# Fitting a minibinder to a tRNA deaminase surface

A protein surface that mixes hydrocarbon, exposed backbone and charge poses a chemical problem: a binder must cover the nonpolar parts while compensating any polar group it cuts off from water. The site studied here, on tRNA(adenine(34)) deaminase from Halorientalis persicus, has all three. Every structure below is computed, and every binding outcome is inferred from those models, with nothing measured.

Target sequence: MTGIDFDGFDHEAHMRAAFDLAREAAARGDEPFGSVLVRDDTVVMTESNRVNTESDIRRHPELDLAYRACNEFDPDERAEIVMYTSTEPCPMCAGGMARAGFEGVVYSVGGDEIAAFQGTEPSTRASEILDDTRVVGPVLNEEGRQIHDDFDW

Starting binder, a helical design of 65 residues: MSSNDFASEDDEELFTREETLAFFEGFFEAWDNGDIEAFKELAKKYKFSENVAKALAAAFEYLSR

The two are predicted to dock like this:
Amino acid sequence: MTGIDFDGFDHEAHMRAAFDLAREAAARGDEPFGSVLVRDDTVVMTESNRVNTESDIRRHPELDLAYRACNEFDPDERAEIVMYTSTEPCPMCAGGMARAGFEGVVYSVGGDEIAAFQGTEPSTRASEILDDTRVVGPVLNEEGRQIHDDFDW
Amino acid sequence: MSSNDFASEDDEELFTREETLAFFEGFFEAWDNGDIEAFKELAKKYKFSENVAKALAAAFEYLSR
């Protein structure tokens, strides 16, 4: 069992870094989603949504980070990593994250909340897919939701 | 409970970095093509728990409609 000091991580600071990335994506013409990977309370990797600007449905930040982390970190290292993401991972991203084996994921805005903003039906929750990864949320929910209130859905 | 200990723990030692990255290639392809059977074979090959595989398969079928 990994022995990370999860409660000692600065969850709010890392979530705000994910929010900044979400805002960058929106400013670029993508949907407002951003994510960071944290090890030992330090950001080690970041991504933002690039689906529209790269014309590639796979350019969700969570999935890109899962792929990049598998390329750059050994399984034991990935088991010490926590993802902070502005929005609960969708099923596609959660599937990739299940292979990556992160210790945890912390989200701000739930998939049900995003579905409401989009006028769509909610999808399978990340906790139903990630049975070996800690799923924690919502964190800074009001702040995270403001990004979507400001976005032209 | 020791229900999964004879199958899953040794299998992680069998996945090199190259094999792990190949999972993503197959996963993206299955997802892009709406190929639920290819996904189920990947989940079995990469030792997802039955609950995870069922949840992903259900989500995959719903999203591909």

Each variant is compared with the parent sequence, meaning the best design so far, and its substitutions carry forward only if it improves on that parent.

## The aromatic face of helix 1 and its neighbors

Given F28S, the variant is expected to fall far short of the parent sequence in binding. In the parent, Phe28 on binder helix 1 lies against target Arg58 and Leu63. With serine, the model cannot place the binder reliably. A small polar side chain probably cannot replace the ring's cover of leucine and the arginine's hydrocarbon stem.

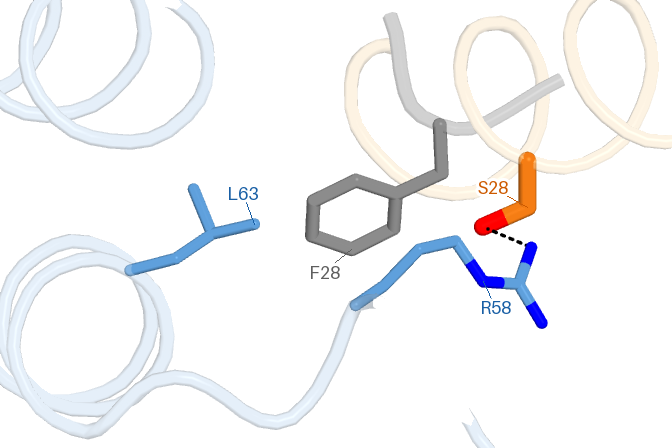
F28S beside target Arg58 and Leu63, with the old side chain gray, the new one orange and target residues blue. In every panel, a dashed line is a polar contact in that particular model; the discussion ignores those that don't recur across predictions.

Per the model, binding after F27H moves sharply downward. Binder Phe27 covers target Met92 and Gly95, and the histidine variant has no dependable docked arrangement. Glycine leaves backbone exposed for a ring to lie on, and the smaller, more polar imidazole may suit that surface poorly.

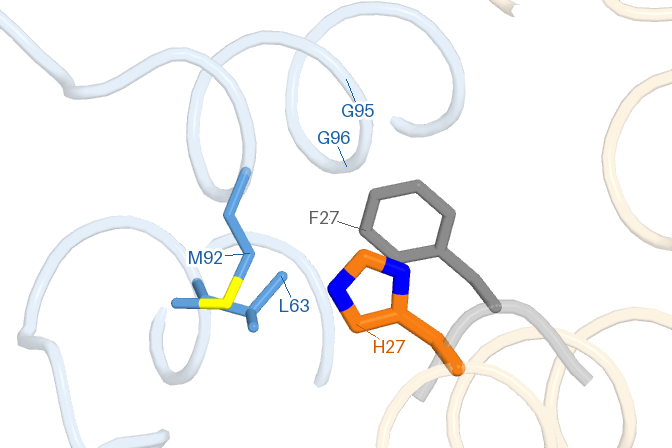
F27H with target Leu63, Met92, Gly95 and Gly96.

The variant with F24Y and A59M is predicted to engage the target far less strongly than the parent. Binder Phe24 nestles among target Leu63, Ala66, Tyr67, Cys70, Gly96 and Arg99, while Ala59 on binder helix 3 meets target Pro91. No convincing complex emerges once both grow. Crowding or a buried hydroxyl could be responsible, but neither substitution is isolated.

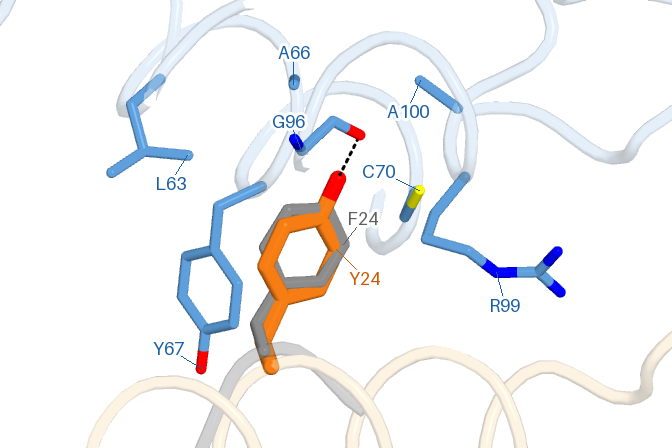
F24Y among target Leu63, Ala66, Tyr67, Cys70, Gly96 and Arg99.

The predicted effect of F27Y with F48Y is that binding gets stronger. Binder Tyr27 keeps the old ring's contacts, reaches target Leu63, and hydrogen bonds to the backbone of target Met92 and Gly96. In a binder loop, Tyr48 stays against target Ala98 and Arg99 and adds a hydrogen bond to the Gly95 backbone. Both tyrosines seem to preserve nonpolar cover while finding partners for their hydroxyls, and they enter the parent sequence together.

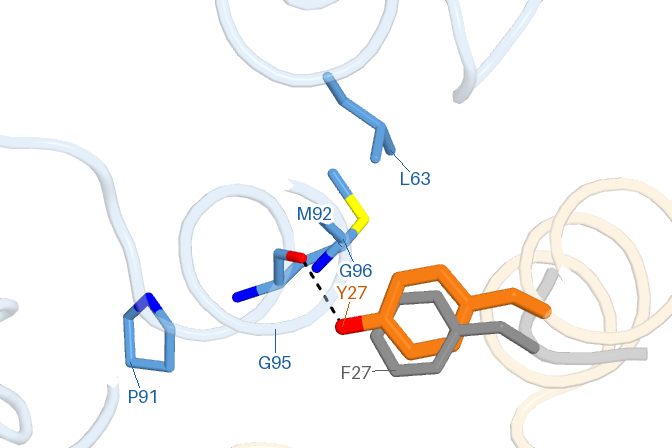
F27Y with target Leu63, Pro91, Met92, Gly95 and Gly96.

With W31L and Y62W, computed affinity decreases. Binder Leu31 touches target Met92 as the tryptophan does, while binder position 62 trades target Glu121 for Pro91 and Met92. The binder shifts, and its Tyr27 and Tyr48 lose contact with target Gly96 and Ala98, respectively. Moving bulk from helix 1 to helix 3 may unsettle the fit.

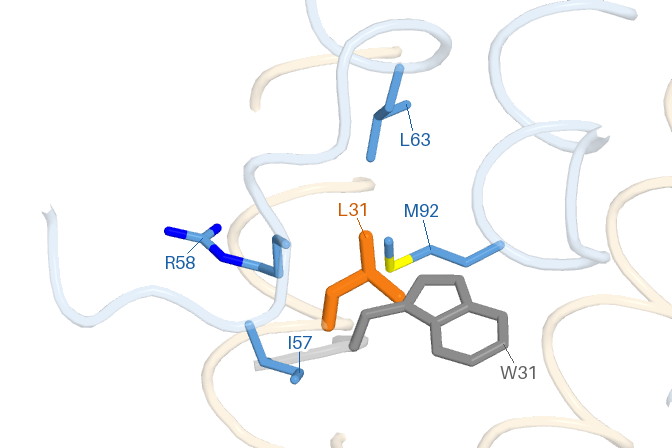
W31L near target Ile57, Arg58, Leu63 and Met92.

## Helix 3 and the patch around target Arg58

The variant with D32E and V52A behaves in the model as an improved binder. Binder Asp32 only grazes target Ile57, and the longer glutamate also brushes Arg58, whose charge complements its own. Binder Ala52 retains valine's contact with target Ile129. Elsewhere, binder Arg17 and Ser49 gain hydrogen bonds to the target's Asn71 backbone and Asp131, so the benefit may be indirect. Both substitutions carry forward.

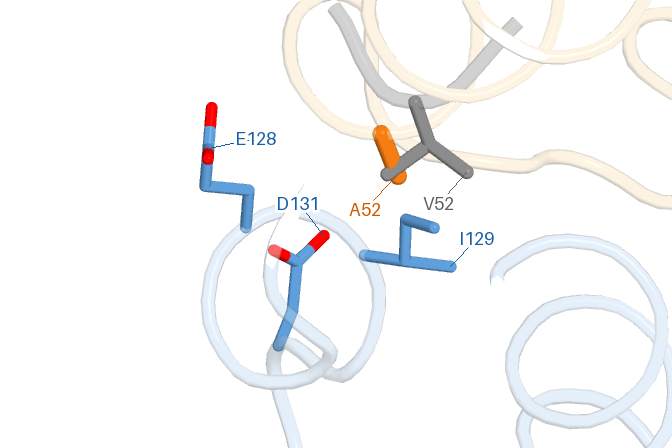
V52A near target Glu128, Ile129 and Asp131.

Given F28A and Y46E, the variant is expected to bind far more weakly than the parent. Binder Phe28 by now contacts target Tyr67 as well as Arg58 and Leu63, and Tyr46 on binder helix 2 rests against target Arg99, bonding to it through its own backbone. Without these rings, the binder's placement is uncertain. The change at position 28 may suffice, as F28S suggests, so glutamate's effect is unknown.

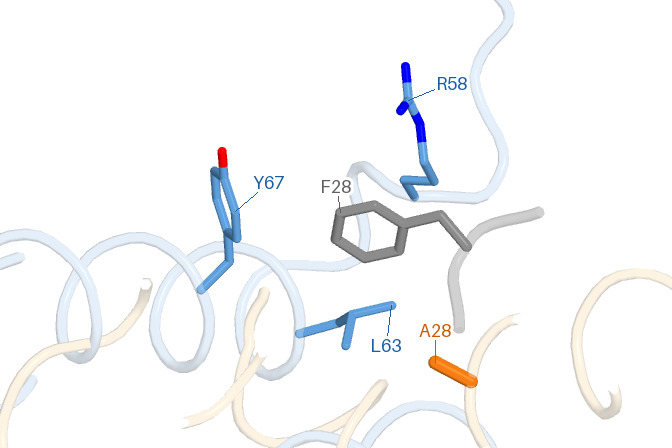
F28A, with the variant laid onto the earlier design's pose, beside target Arg58, Leu63 and Tyr67.

Modelled binding after L56I moves upward. On binder helix 3, isoleucine keeps leucine's contacts with target Gly95 and Ile129 but gives up Pro91. Binder Glu32, Ala55 and Leu63 settle against target Arg58, Ile129 and Cys90, respectively, although binder Tyr27 lets go of target Gly96. Branching closer to the backbone may seat the helix better, and Ile56 joins the parent sequence.

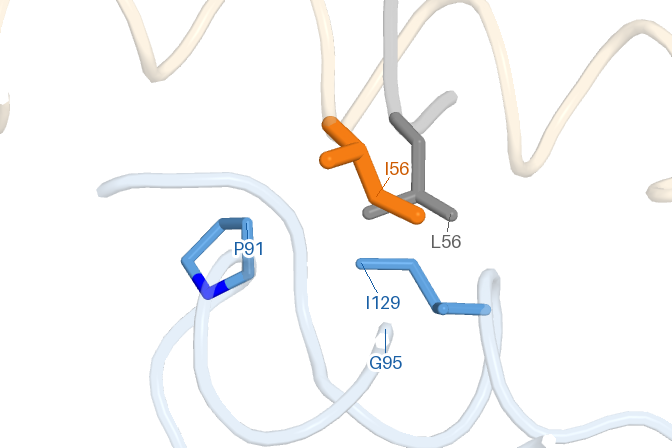
L56I with target Pro91, Gly95 and Ile129.

## The rim and the binder's loops

The L21Q variant is predicted to engage the target about as strongly as the parent. Binder Leu21 touches target Tyr67, Cys70 and Asn71, whereas glutamine hydrogen bonds to Asn71. The polar contact apparently offsets the lost packing, and the parent keeps leucine.

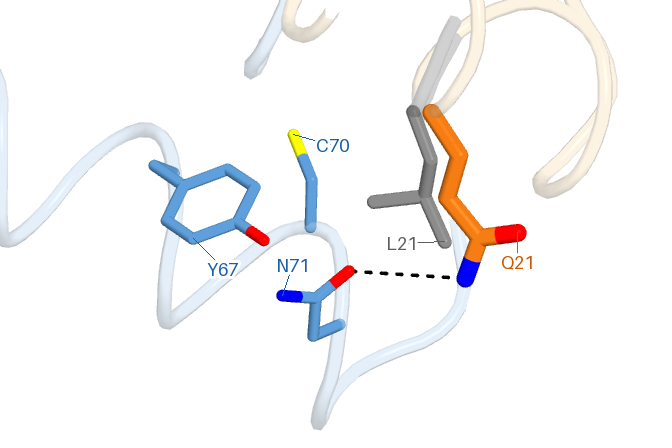
L21Q beside target Tyr67, Cys70 and Asn71.

The expected effect of R65E is that binding gets neither appreciably stronger nor weaker. At the binder's C-terminus, neither side chain holds a lasting contact with the target, which may explain why charge reversal matters little in this parent. Arginine stays.

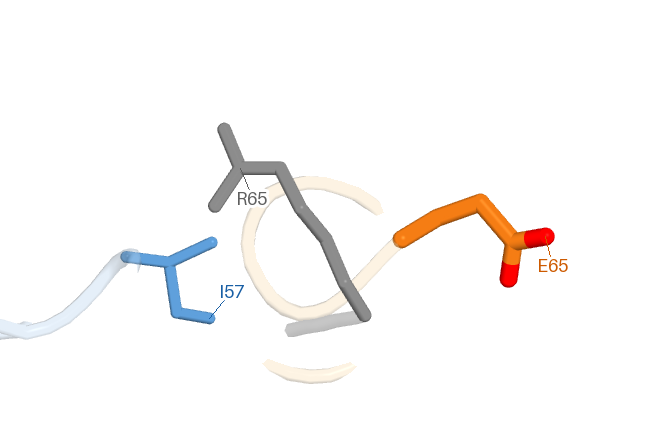
R65E near target Ile57.

With R17F and Y48H, predicted affinity drops steeply. In the parent, binder Arg17 hydrogen bonds to target Asn71, and binder Tyr48 to the backbone of target Gly95. The variant yields no trustworthy complex. Phenylalanine's side chain cannot donate such bonds and histidine lacks tyrosine's reach, so either could contribute.

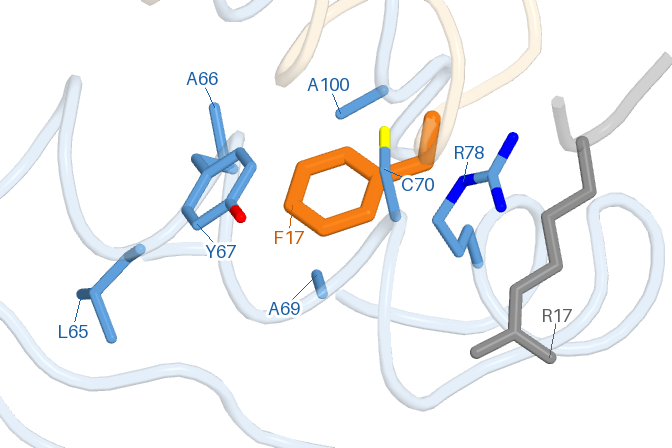
R17F, with the variant laid onto the earlier design's pose, near target Tyr67, Cys70 and Arg78.

The variant with A52V and S64W behaves in the model as roughly equivalent to the parent. Binder position 52 contacts target Ile129 with either side chain, and binder Trp64 leans on target Ile57, which serine only skims. That added contact brings no evident net benefit, and neither substitution is kept.

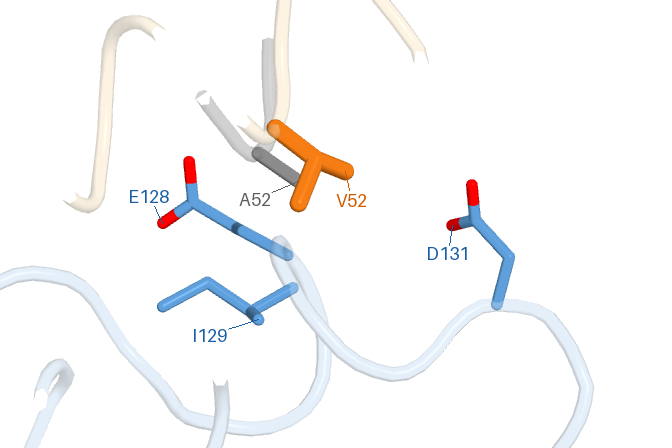
A52V near target Glu128, Ile129 and Asp131.

Given N51R and I56M, the variant is expected to fall short of the parent in binding. Binder Asn51 hydrogen bonds to the backbone of target Glu128, while arginine bonds to that of Ser127 and forms a salt bridge with target Asp131. Binder Met56 still meets target Gly95 and Ile129, but the packing that binder Glu32, Ala55 and Leu63 gained with L56I disappears. Exposed salt bridges compete with water and may not repay a poorer fit.

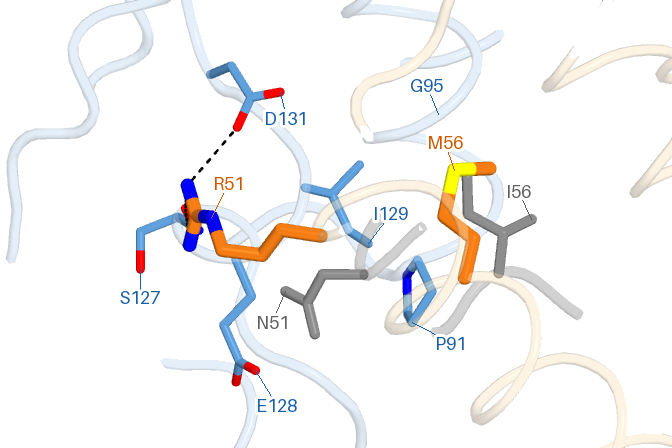
I56M and N51R with target Gly95, Ser127, Glu128, Ile129 and Asp131.

Per the model, binding after R17G moves downward. Glycine forfeits binder Arg17's hydrogen bonds to target Asn71, and farther along helix 1, Glu32 loses a salt bridge with target Arg58. The missing contacts and glycine's tendency to loosen helices are both plausible causes.

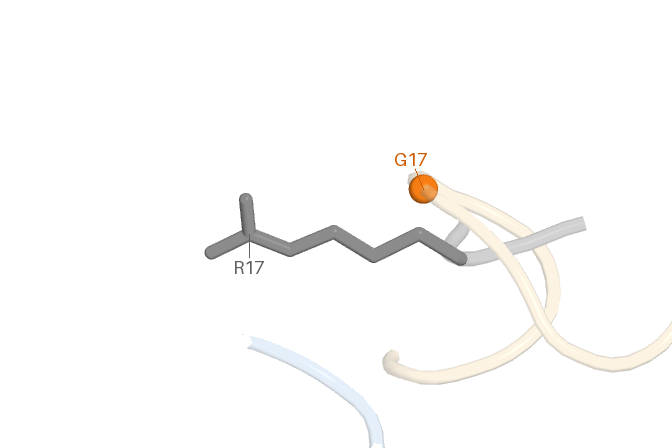
R17G, with the old binder laid onto the new pose and no target residue close enough to draw.

The G34R variant is predicted to engage the target more strongly than the parent. Gly34, in a binder loop, has no persistent partner, and arginine only brushes target Ile57, which hardly explains the gain. Other changes appear at the binder's C-terminus: its Leu63 meets target Met92, and its Arg65 forms a salt bridge with target Glu31 and bonds through its backbone to target His60. The effect may therefore be indirect. Arg34 enters the parent sequence.

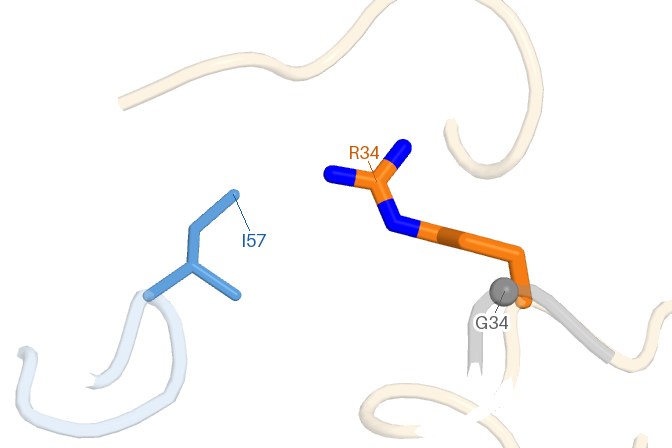
G34R near target Ile57.

The predicted effect of Y48N with S49F is that binding gets much weaker. Binder Asn48 hydrogen bonds to target Arg99 but loses tyrosine's backbone bond and its cover of target Gly95, Ala98 and Arg99. Binder position 49 moves from a glancing contact with target Asp131 onto Gly95. The binder shifts, and its Phe28 and Glu32 lose their polar bonds to target Arg58, suggesting that a neighboring ring cannot stand in for Tyr48.

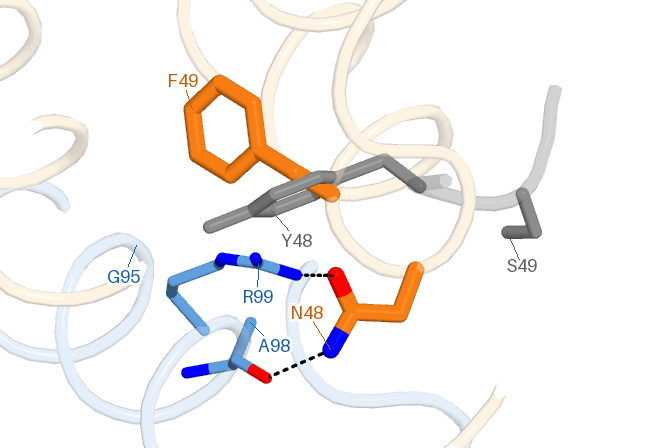
Y48N and S49F, with the old binder laid onto the new pose, near target Gly95, Ala98 and Arg99.

## The target helix bearing Tyr67

The F24R variant's computed affinity decreases greatly. Binder Phe24 bridges two target helices, one bearing Ala66, Tyr67 and Cys70, the other Gly96 and Arg99. Arginine instead lies along target Tyr67 and Asn71, hydrogen bonding to the Tyr67 backbone. Its charge probably keeps it from filling the largely nonpolar recess.

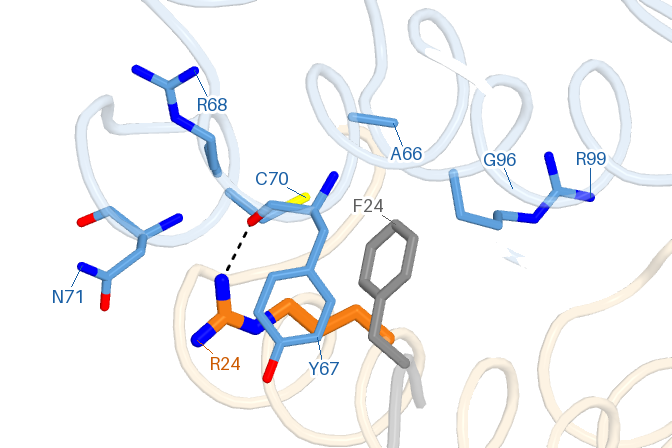
F24R among target Ala66, Tyr67, Cys70, Asn71, Gly96 and Arg99.

The variant with F28Y and I56M behaves in the model as a severely compromised binder. Both binder residues keep their partners, and Tyr28 adds a hydrogen bond to target Asp64. However, binder Tyr62, Leu63 and Arg65 lose their contacts with target Ser123, Cys90 and Glu31, respectively. Met56 is suspect because it appears in an earlier loss, but burying the new hydroxyl could also be costly.

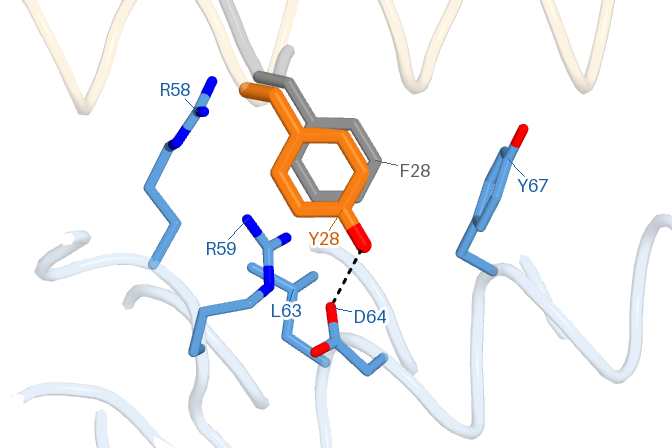
F28Y with target Arg58, Leu63, Asp64 and Tyr67.

Given L21Y and F24M, the variant is expected to bind less well than the parent. Binder Tyr21 hydrogen bonds to target Tyr67 but leaves Cys70, and binder Met24 keeps the ring's partners except target Arg99. New hydrogen bonds form along helix 1, yet binder Leu63 loses target Cys90 and Met92, and binder Arg65 loses its salt bridge. Flexible methionine may only partly replace the ring, although its effect is not isolated.

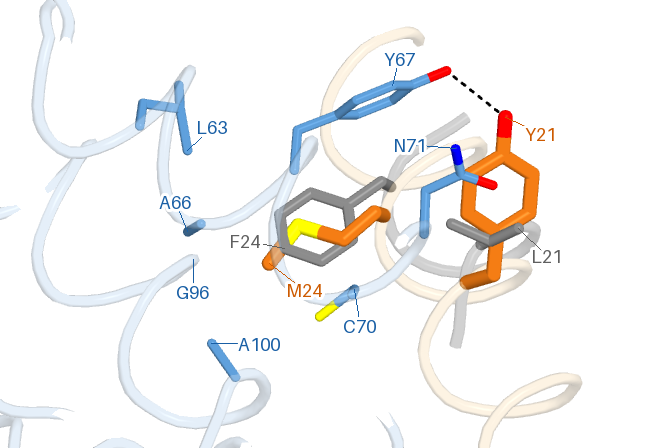
F24M and L21Y among target Ala66, Tyr67, Cys70, Asn71 and Gly96.

## The whole interface

The best design combines F27Y, D32E, G34R, F48Y, V52A and L56I. It is predicted to bind far better than the starting design, and its interface is modelled with confidence.

Final sequence: MSSNDFASEDDEELFTREETLAFFEGYFEAWENRDIEAFKELAKKYKYSENAAKAIAAAFEYLSR

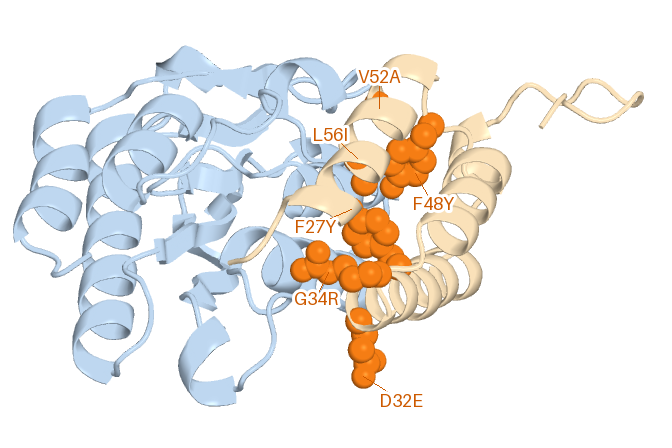
The final complex, with the target pale blue, the binder pale orange and side chains that differ from the start as orange spheres.

The predictions favor a binder with an aromatic center: phenylalanine at positions 24 and 28 against the target helix bearing Tyr67, and tyrosine at 27 and 48, where hydroxyls reach the backbone of target Met92 and Gly95. Binder Trp31 and Tyr46 flank this center, though neither is tested alone. On helix 3, isoleucine is preferred at 56, while position 52 appears to accept alanine or valine.

At the rim, the predictions favor binder Arg17 facing target Asn71, an arginine at 34 and, less certainly, binder Glu32 facing target Arg58. Binder position 21 tolerates glutamine. They argue against shrinking the central rings, putting charge at 24, or adding polar contacts at the expense of packing elsewhere in the interface.